The target in this chapter is a glutathione S-transferase family protein from the bacterial genus Labrys, and the sequence used may be one domain of it. Enzymes of this family typically attach glutathione to small molecules. Residues of both chains are numbered sequentially along the sequences shown.

Target sequence: MVYTLWGEPDSGSFMVEAALAEAGQDVHLIDIDLTKDEQHNAQYLAINPLGKIPALRFNDGTTIVQSAAILLALSEEHPEARLMPAHDAPDRRHALRWLIHVAAEIYPLIELYDYPLRFAPPETHETAMRSRVRQRIRERWQLVEQAASAEGSFLLSGFSAIDLAIAAISNWAIGNEWRAKECPKLTRITETVAQRPVIAPIWRRHFGEQEN

The binder is a nanobody, a single antibody domain that meets its target mainly through three loops, CDR1 to CDR3. Starting design: DVQLVESGGGLVQAGGSLRLSCAASGFTFGYYRMYWGRQAPGKGREWVSGIDHNGRTTAYASSVKGRFTISRDNAKNTLYLQMNNLKPEDTALYYCVKGGPLSGRGGDEEDDYDYWGQGTQVTVSS

The predicted pose of the binder on its target:
Amino acid sequence: MVYTLWGEPDSGSFMVEAALAEAGQDVHLIDIDLTKDEQHNAQYLAINPLGKIPALRFNDGTTIVQSAAILLALSEEHPEARLMPAHDAPDRRHALRWLIHVAAEIYPLIELYDYPLRFAPPETHETAMRSRVRQRIRERWQLVEQAASAEGSFLLSGFSAIDLAIAAISNWAIGNEWRAKECPKLTRITETVAQRPVIAPIWRRHFGEQEN
Amino acid sequence: DVQLVESGGGLVQAGGSLRLSCAASGFTFGYYRMYWGRQAPGKGREWVSGIDHNGRTTAYASSVKGRFTISRDNAKNTLYLQMNNLKPEDTALYYCVKGGPLSGRGGDEEDDYDYWGQGTQVTVSS
Repeated sequence: MVYTLWGEPDSGSFMVEAALAEAGQDVHLIDIDLTKDEQHNAQYLAINPLGKIPALRFNDGTTIVQSAAILLALSEEHPEARLMPAHDAPDRRHALRWLIHVAAEIYPLIELYDYPLRFAPPETHETAMRSRVRQRIRERWQLVEQAASAEGSFLLSGFSAIDLAIAAISNWAIGNEWRAKECPKLTRITETVAQRPVIAPIWRRHFGEQEN
Repeated sequence: DVQLVESGGGLVQAGGSLRLSCAASGFTFGYYRMYWGRQAPGKGREWVSGIDHNGRTTAYASSVKGRFTISRDNAKNTLYLQMNNLKPEDTALYYCVKGGPLSGRGGDEEDDYDYWGQGTQVTVSS
């Protein structure tokens, strides 16, 4: 049995694909072409009524959506991959709080930034709206930066799924120059994730070659 | 280099129709929001209509809603504006406008700035 992942390069599906690779799991990839609006085909809407990727079918045939939920479920199914601290680890609550901060406080603002027409008519100055949304995204990433360890992982205990979420989502909207200057820990986490042996080929397929 | 080339403008009687086209190049068209803007004589630029990267979400200024239809063909890198029931107040230079990208593309602050084409003139006679 093998996992099935609905996704696309340069999307939230990176997090799930990388987590499976860290868990040593094979995956069948089904590409959803966002430029052809395939996420709104009847077949995919039966899987995720919001028309968003990623979605993951587990070996037992259950399918779930929401990247943070998928990462948590994988961490429970593959505890040896150490995607999250163990249930009784002293940093477990801290890890849950910050994974959910990224998924619930930051990731939804990416939609406002990317799809302003869903939220405002064209008479609204798109540049001004997007600039304000970018500023809010940056402020919320600065909280993550302050909480992160300086060691190349968010948690002092080492690599986790939070690092995958940081690497993917901090790559969007806030600008690489700003992130490098104002969020050096997140930049280092992103570089460390991109260079992990099992992730490096996945990173290249999603985001291209690392600049450093 | 980003290029936006508008066409399809001209002189038309009130009540008539025109279809504007915009040929885009120099960027991955299907990753960007696109807009039509216009500038009437003696007035500032105004937004007319917008469309998401995949064409699913469209929006219109109240002055053109119900009369104008924006569309795109990502396979041909082309943006369209179908203008029906034209009025003299629709007389303007019409611009194709490149908006911002999906978050995973671009990513620099300069991607927040709109790029406007050279425009195509629409003149509606009474």

The structures and the binding outcomes discussed here are all computed by structure prediction; none has been measured. In the starting model the nanobody sits across a largely helical face of the target. From CDR1, Arg33 and Tyr35 reach the target's Pro116, Leu117 and Glu126. From CDR2, Asp52 forms a salt bridge with the target's Arg118, His53 lies on Tyr115, and Asn54 and Arg56 engage Asp37. The long CDR3 runs past the target's Asp10, Tyr113, Arg130, Arg134 and Gly175. The face is thus mixed, with a nonpolar patch around Pro116 and Leu117 bordered by charged residues of both signs.

Round 1 combines two edits, Y35E in CDR1 and D52E in CDR2. Tyr35 packs against the target's Leu117 and Glu126 and hydrogen-bonds to the latter; Asp52 touches Leu117 and pairs with Arg118. An annotation for this binder would read: Y35E with D52E is predicted to make it bind the target much worse. The starting design therefore remains the best design so far. The model settles on no trustworthy placement, so new contacts cannot be read. A likely contributor is the negative charge that Y35E brings towards the target's Glu126, although the pair was not separated.

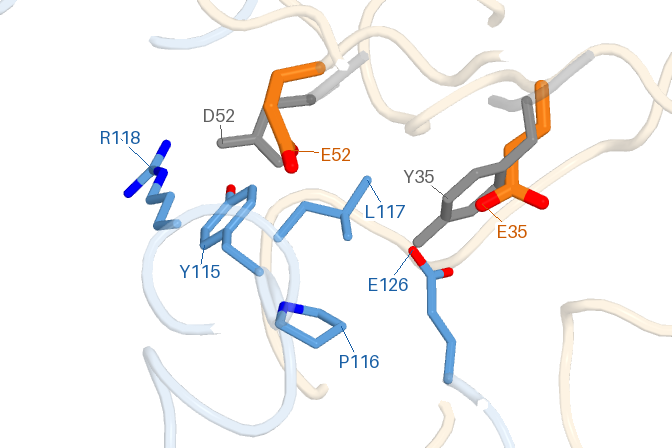
Y35E and D52E in close-up, with the old side chains gray, the new ones orange, and the target's Tyr115, Pro116, Leu117, Arg118 and Glu126 blue. Dashes in these pictures mark polar contacts in a single prediction; some don't hold up in repeat predictions, and the text doesn't count them.

Round 2 joins D52E to two CDR3 edits, G99L and G107Y. Asp52 holds the salt bridge to the target's Arg118, Gly99 only grazes Glu126, and Gly107 shares a backbone-to-backbone hydrogen bond with Gly175. Consider the three together: they are predicted to worsen binding severely, and the best design so far is unchanged. Again no reliable pose emerges. All three edits add size, so crowding somewhere is a possible reason, but the round cannot say where.

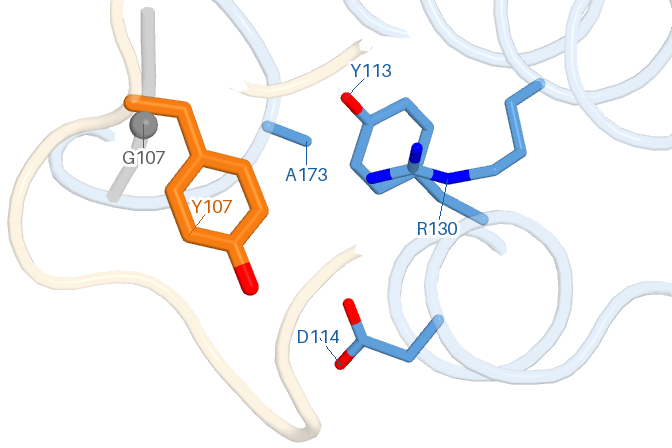
G107Y in close-up, with the target's Tyr113, Asp114, Arg130 and Ala173.

Round 3 makes H53N and N54W in CDR2 and Y113M in CDR3. His53 packs on the target's Tyr115, Asn54 hydrogen-bonds to Asp37, and Tyr113 has only slight contact with Thr127. If these edits were made, predicted binding would probably be compromised, and they are not kept. The placement is too uncertain to show new contacts. One plausible loss is the ring at position 53, since asparagine offers the target's Tyr115 no aromatic surface, but the three edits remain entangled.

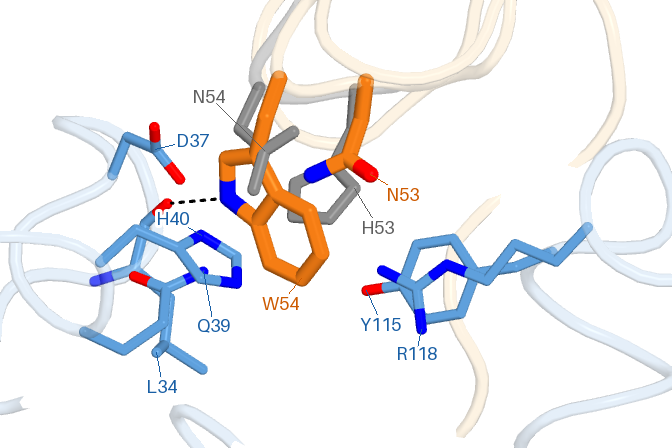
H53N and N54W in close-up, with the target's Leu34, Asp37, Gln39, His40, Tyr115 and Arg118.

Round 4 pairs G100E with Y113R, both in CDR3. Gly100 makes a hydrogen bond through its backbone to the target's Glu126, while Tyr113 lies at the edge of Thr127. Following G100E and Y113R, the complex is predicted to be far less stable, and the best design so far stands. No dependable pose is available. Glutamate at position 100 would put a second negative charge near the target's Glu126, and repulsion there may be part of the cause; the share due to Y113R is unknown.

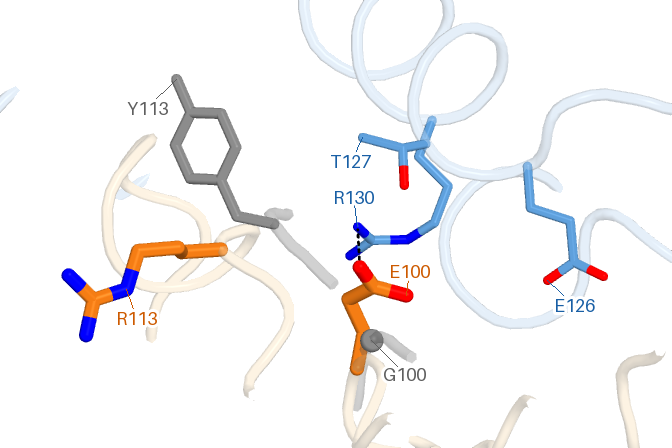
G100E and Y113R in close-up, with the target's Glu126, Thr127 and Arg130.

Round 5 applies H53Y in CDR2 with L102K and G107K in CDR3. His53 and Leu102 both pack on the target's Tyr115, and Gly107 keeps its backbone pairing with Gly175. The annotation here is that the three edits are predicted to make the binder bind the target better. All three are carried forward as the best design so far. Tyr53 now packs on the target's Asp114 and Tyr115 and its side chain hydrogen-bonds to the backbone of Asp114. Lys102 makes only light contact, and the backbone of Lys107 bonds to Arg134. The larger aromatic ring at 53 probably suits the target's Tyr115, though the gain belongs to the set and not demonstrably to any one member.

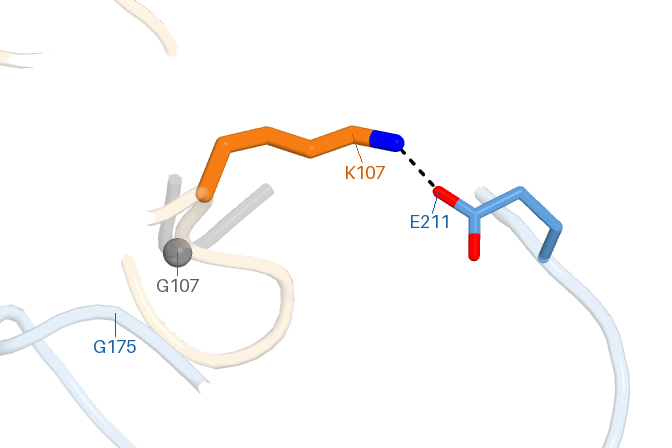
G107K in close-up, with the target's Gly175 and Glu211.

Round 6 makes a single edit, R33G in CDR1. In the current model Arg33 packs on the target's Pro116, Leu117, Glu126 and Arg130, hydrogen-bonds to the backbone of Asp114, and forms a salt bridge with Glu126, with the like charge of Arg130 close by. Consider R33G, which is predicted to worsen binding; Arg33 stays. Gly33 has no lasting contact with the target, and Tyr53 loses its bond to the Asp114 backbone, although Asp52 regains its salt bridge with Arg118. The simplest inference is that glycine has no side chain with which to cover the patch.

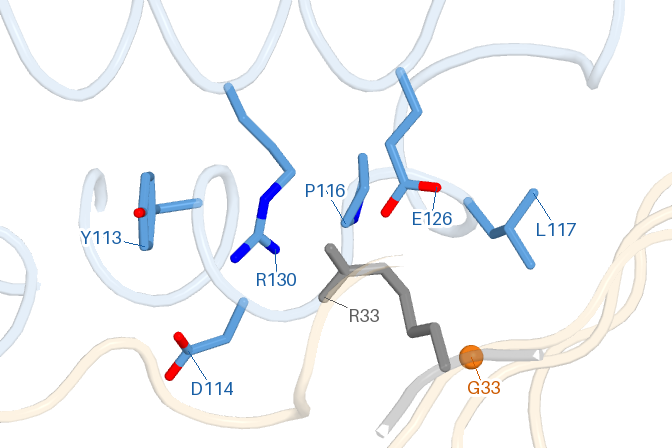
R33G in close-up, with the target's Tyr113, Asp114, Pro116, Leu117, Glu126 and Arg130.

Round 7 tests N54W by itself. Asn54 hydrogen-bonds through its side chain to the target's Asp37 and to the backbone of Leu34, and packs on Thr35. If this edit were made, predicted binding would probably be left much as it was, so asparagine is retained. Trp54 packs on the target's Leu34, Thr35 and Tyr115 instead. Broad nonpolar contact seems to make up for the lost hydrogen bonds.

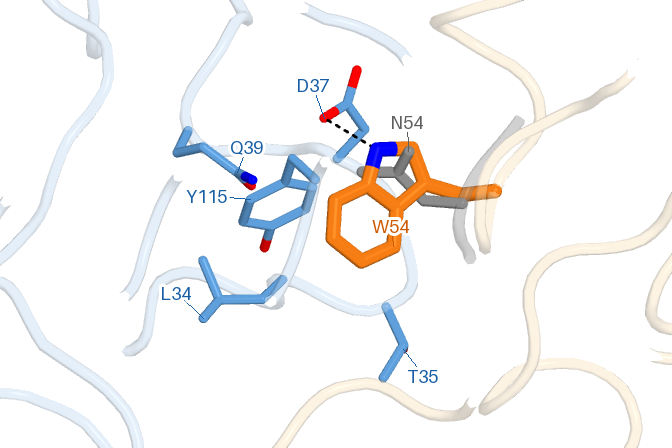
N54W in close-up, with the target's Leu34, Thr35, Asp37, Gln39 and Tyr115.

Round 8 combines T57V in CDR2 with D108F in CDR3. Thr57 packs on the target's Leu117 and Arg118; Asp108 packs on Gly175 and Glu177, despite sharing a negative charge with the latter. Following the two edits, the complex is predicted to be far less stable, and neither is adopted. The new pose cannot be trusted. A large nonpolar ring is probably a poor match for the charged surroundings of the target's Glu177, but T57V may also contribute.

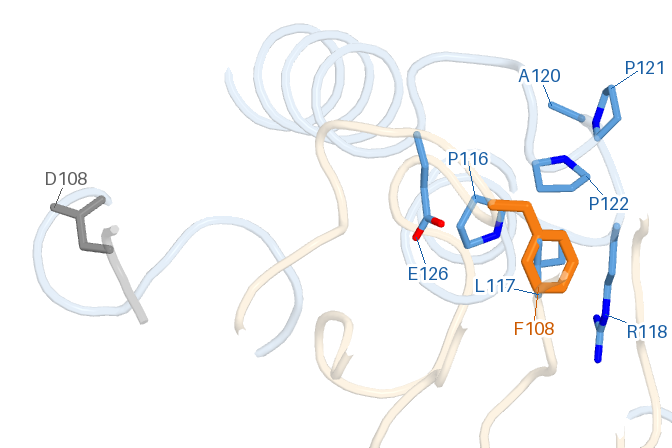
D108F laid onto the earlier design's pose, with the target's Pro116, Leu117, Arg118, Ala120, Pro121, Pro122 and Glu126.

Round 9 places D52Y in CDR2 alongside D108L in CDR3. Asp52 now has only light contact with the target's Tyr115 and Leu117, and Asp108 sits by Gly175 and Glu177 as before. The annotation: D52Y with D108L is predicted to make the binder bind the target much worse. Both aspartates are kept. No firm placement results. Each edit removes a negative charge, which may matter, but the two effects cannot be told apart.

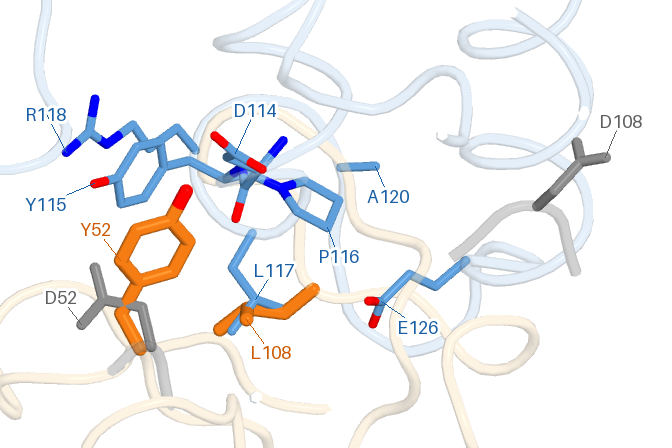
D52Y and D108L laid onto the earlier design's pose, with the target's Asp114, Tyr115, Pro116, Leu117, Arg118, Ala120 and Glu126.

Round 10 returns to CDR1 with R33I alone, replacing the arginine that spans the target's Pro116, Leu117, Glu126 and Arg130. Consider R33I, which is predicted to leave binding about the same; the best design so far is not altered. Ile33 packs on the target's Pro116 and Leu117 only. Its nonpolar side chain suits that patch, which probably offsets the loss of the arginine's polar contacts.

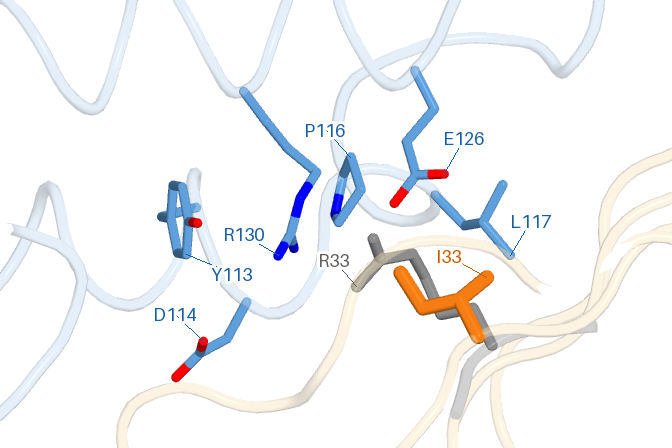
R33I in close-up, with the target's Tyr113, Asp114, Pro116, Leu117, Glu126 and Arg130.

Round 11 makes Y53R in CDR2, replacing the tyrosine that packs on the target's Asp114 and Tyr115 and bonds to the Asp114 backbone. If it were made, predicted binding would probably be badly compromised, so Tyr53 remains. The whole pose shifts. Arg53 packs on the target's Leu34 and hydrogen-bonds to Tyr115; new salt bridges join Arg33 to Asp114 and Lys102 to Glu8, while Arg33 loses Pro116 and its salt bridge with Glu126. Arginine lacks the aromatic ring that tyrosine lays against the target's Tyr115, and the new charge pairs apparently do not compensate.

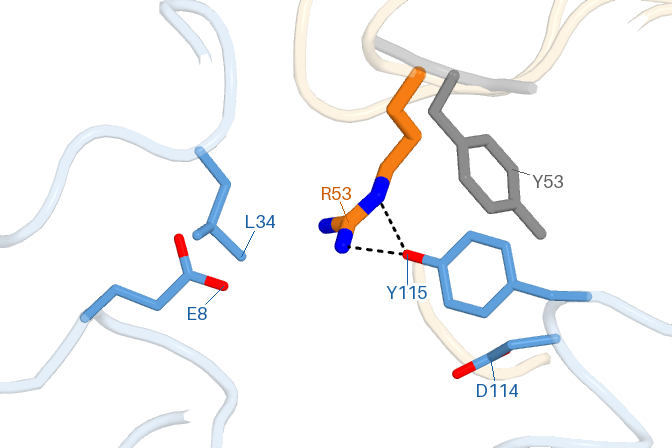
Y53R in close-up, with the target's Glu8, Leu34, Asp114 and Tyr115.

Round 12 tests D108E in CDR3, at the aspartate beside the target's Gly175 and Glu177. Following this edit, the complex is predicted to be about equally stable, and aspartate is kept. The side chain of Glu108 hydrogen-bonds to the backbone of the target's Asn176, while Ser103 moves from Tyr113 to Trp172 and Ala173. The edit preserves the negative charge, which is probably why little changes.

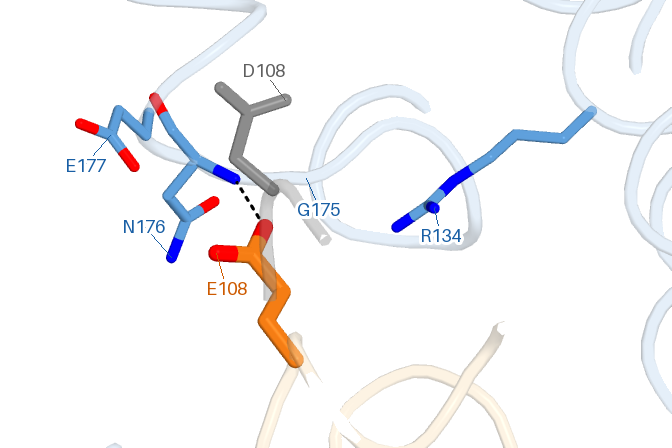
D108E, with the old binder laid onto the new pose, and the target's Arg134, Gly175, Asn176 and Glu177.

Round 13 makes three CDR3 edits, R105A, D108S and D112E. The side chain of Arg105 hydrogen-bonds to the backbone of the target's Phe207, Asp108 packs on Gly175 and Glu177, and Asp112 lies lightly against Thr127. The annotation is that together they are predicted to make the binder bind the target much worse; none is kept. Ala105 and Ser108 hold no lasting contact, whereas Glu112 gains Tyr113, Arg134 and a salt bridge with Arg130. The small side chains at 105 and 108 probably give up more than Glu112 recovers, though no single edit can be blamed.

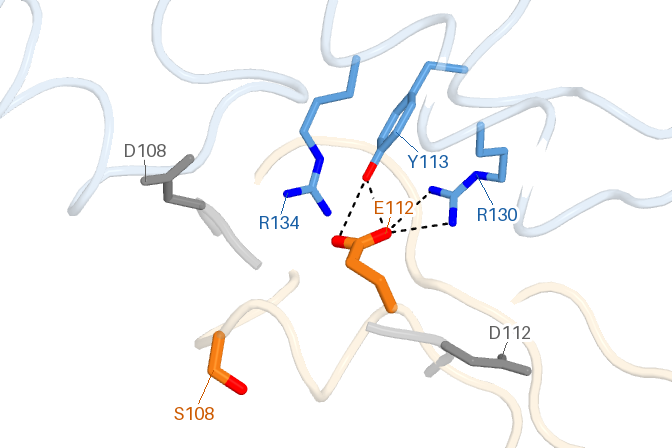
D108S and D112E, with the old binder laid onto the new pose, and the target's Tyr113, Arg130 and Arg134.

Round 14 joins R33L in CDR1 to R105G in CDR3. Arg33 has the broad set of contacts described above, and Arg105 the bond to the Phe207 backbone. Consider this pair, which is predicted to improve binding. Both edits are carried forward into a new best design so far. Leu33 packs on the target's Pro116 and Arg130, and the backbone of Gly105 hydrogen-bonds to Asp10. A nonpolar side chain at 33 fits the neighbouring proline, but R33I alone brought no gain, so R105G or the combination may matter as much.

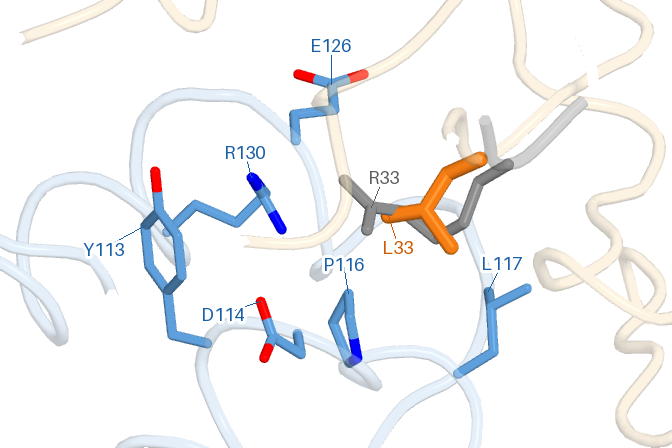
R33L in close-up, with the target's Tyr113, Asp114, Pro116, Leu117, Glu126 and Arg130.

Round 15 makes G104R in CDR3, where Gly104 lightly touches the target's Asp10, Asn171 and Trp172. If this edit were made, predicted binding would probably be improved, and Arg104 joins the best design so far. The contacts do not explain this: Arg104 touches the same three residues just as lightly, while Glu109 loses its salt bridge with Arg138 and Asp112 its hydrogen bond to Tyr113. A favourable charge attraction towards the target's Asp10 is possible, but only as a conjecture.

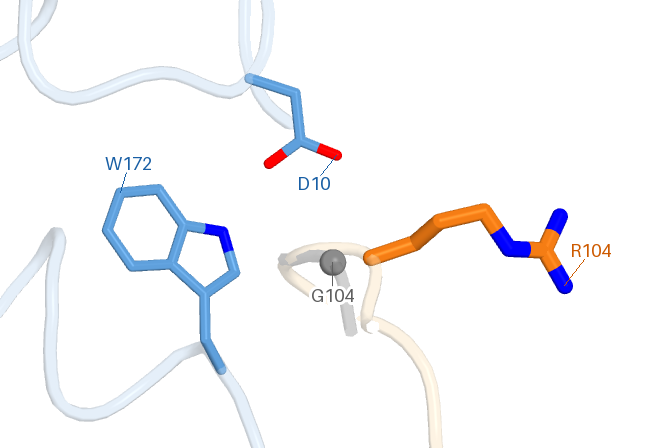
G104R in close-up, with the target's Asp10 and Trp172.

Round 16 makes D52S in CDR2, where Asp52 has only light contact with the target's Tyr115 and Leu117. Following this edit, the complex is predicted to be far less stable, and aspartate stays. Ser52 grazes Leu117 alone. Elsewhere, Leu33 loses Glu126, Tyr35 loses Leu117 and Lys102 loses Tyr115, though Arg104 gains a hydrogen bond to the backbone of Asp10. Losing the negative charge may contribute, but such slight contacts at 52 do not account for so large a drop.

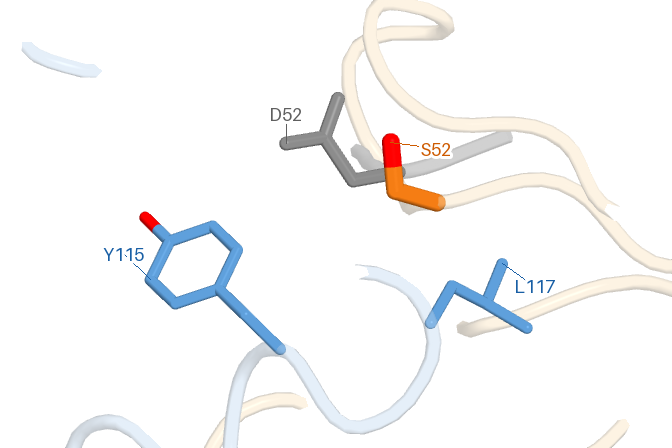
D52S in close-up, with the target's Tyr115 and Leu117.

The best design overall is therefore the one reached in round 15. It carries R33L, H53Y, L102K, G104R, R105G and G107K, and is predicted to bind far better than the starting design. Final design: DVQLVESGGGLVQAGGSLRLSCAASGFTFGYYLMYWGRQAPGKGREWVSGIDYNGRTTAYASSVKGRFTISRDNAKNTLYLQMNNLKPEDTALYYCVKGGPKSRGGKDEEDDYDYWGQGTQVTVSS

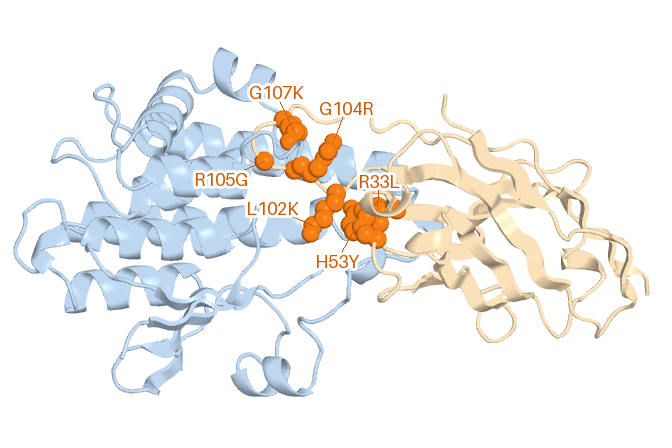
The whole final complex, with the target pale blue, the binder pale orange, and the side chains that differ from the start shown as orange spheres.

What this target wants, as far as the predictions go, is a binder whose centre is nonpolar and aromatic and whose rim is polar. At position 33 they favor a nonpolar side chain of moderate size against the target's Pro116: leucine came with a gain, isoleucine held level, and glycine lost ground. Position 53 favors tyrosine, which meets the target's Tyr115 and Asp114; arginine there is to be avoided, and asparagine fared poorly in company with other edits. Position 35 is best left as tyrosine, beside the target's Leu117 and Glu126, since the one glutamate tried there came in a failing pair. The failures involving Y35E and G100E also suggest, without proving, that added negative charge near the target's Glu126 is unwelcome.

Position 52 favors aspartate. Serine alone was strongly unfavorable, and glutamate and tyrosine appeared only in combinations that did badly. Position 108, near the target's Asn176 and Glu177, accepts either acidic residue, while phenylalanine, leucine and serine each appeared in sets that fell far behind. Position 54 is more forgiving, with asparagine and tryptophan predicted to be about equal. In CDR3, arginine at 104 is favored for reasons the contacts leave open. Lysines at 102 and 107 and glycine at 105 belong to successful combinations, so their separate worth remains untested.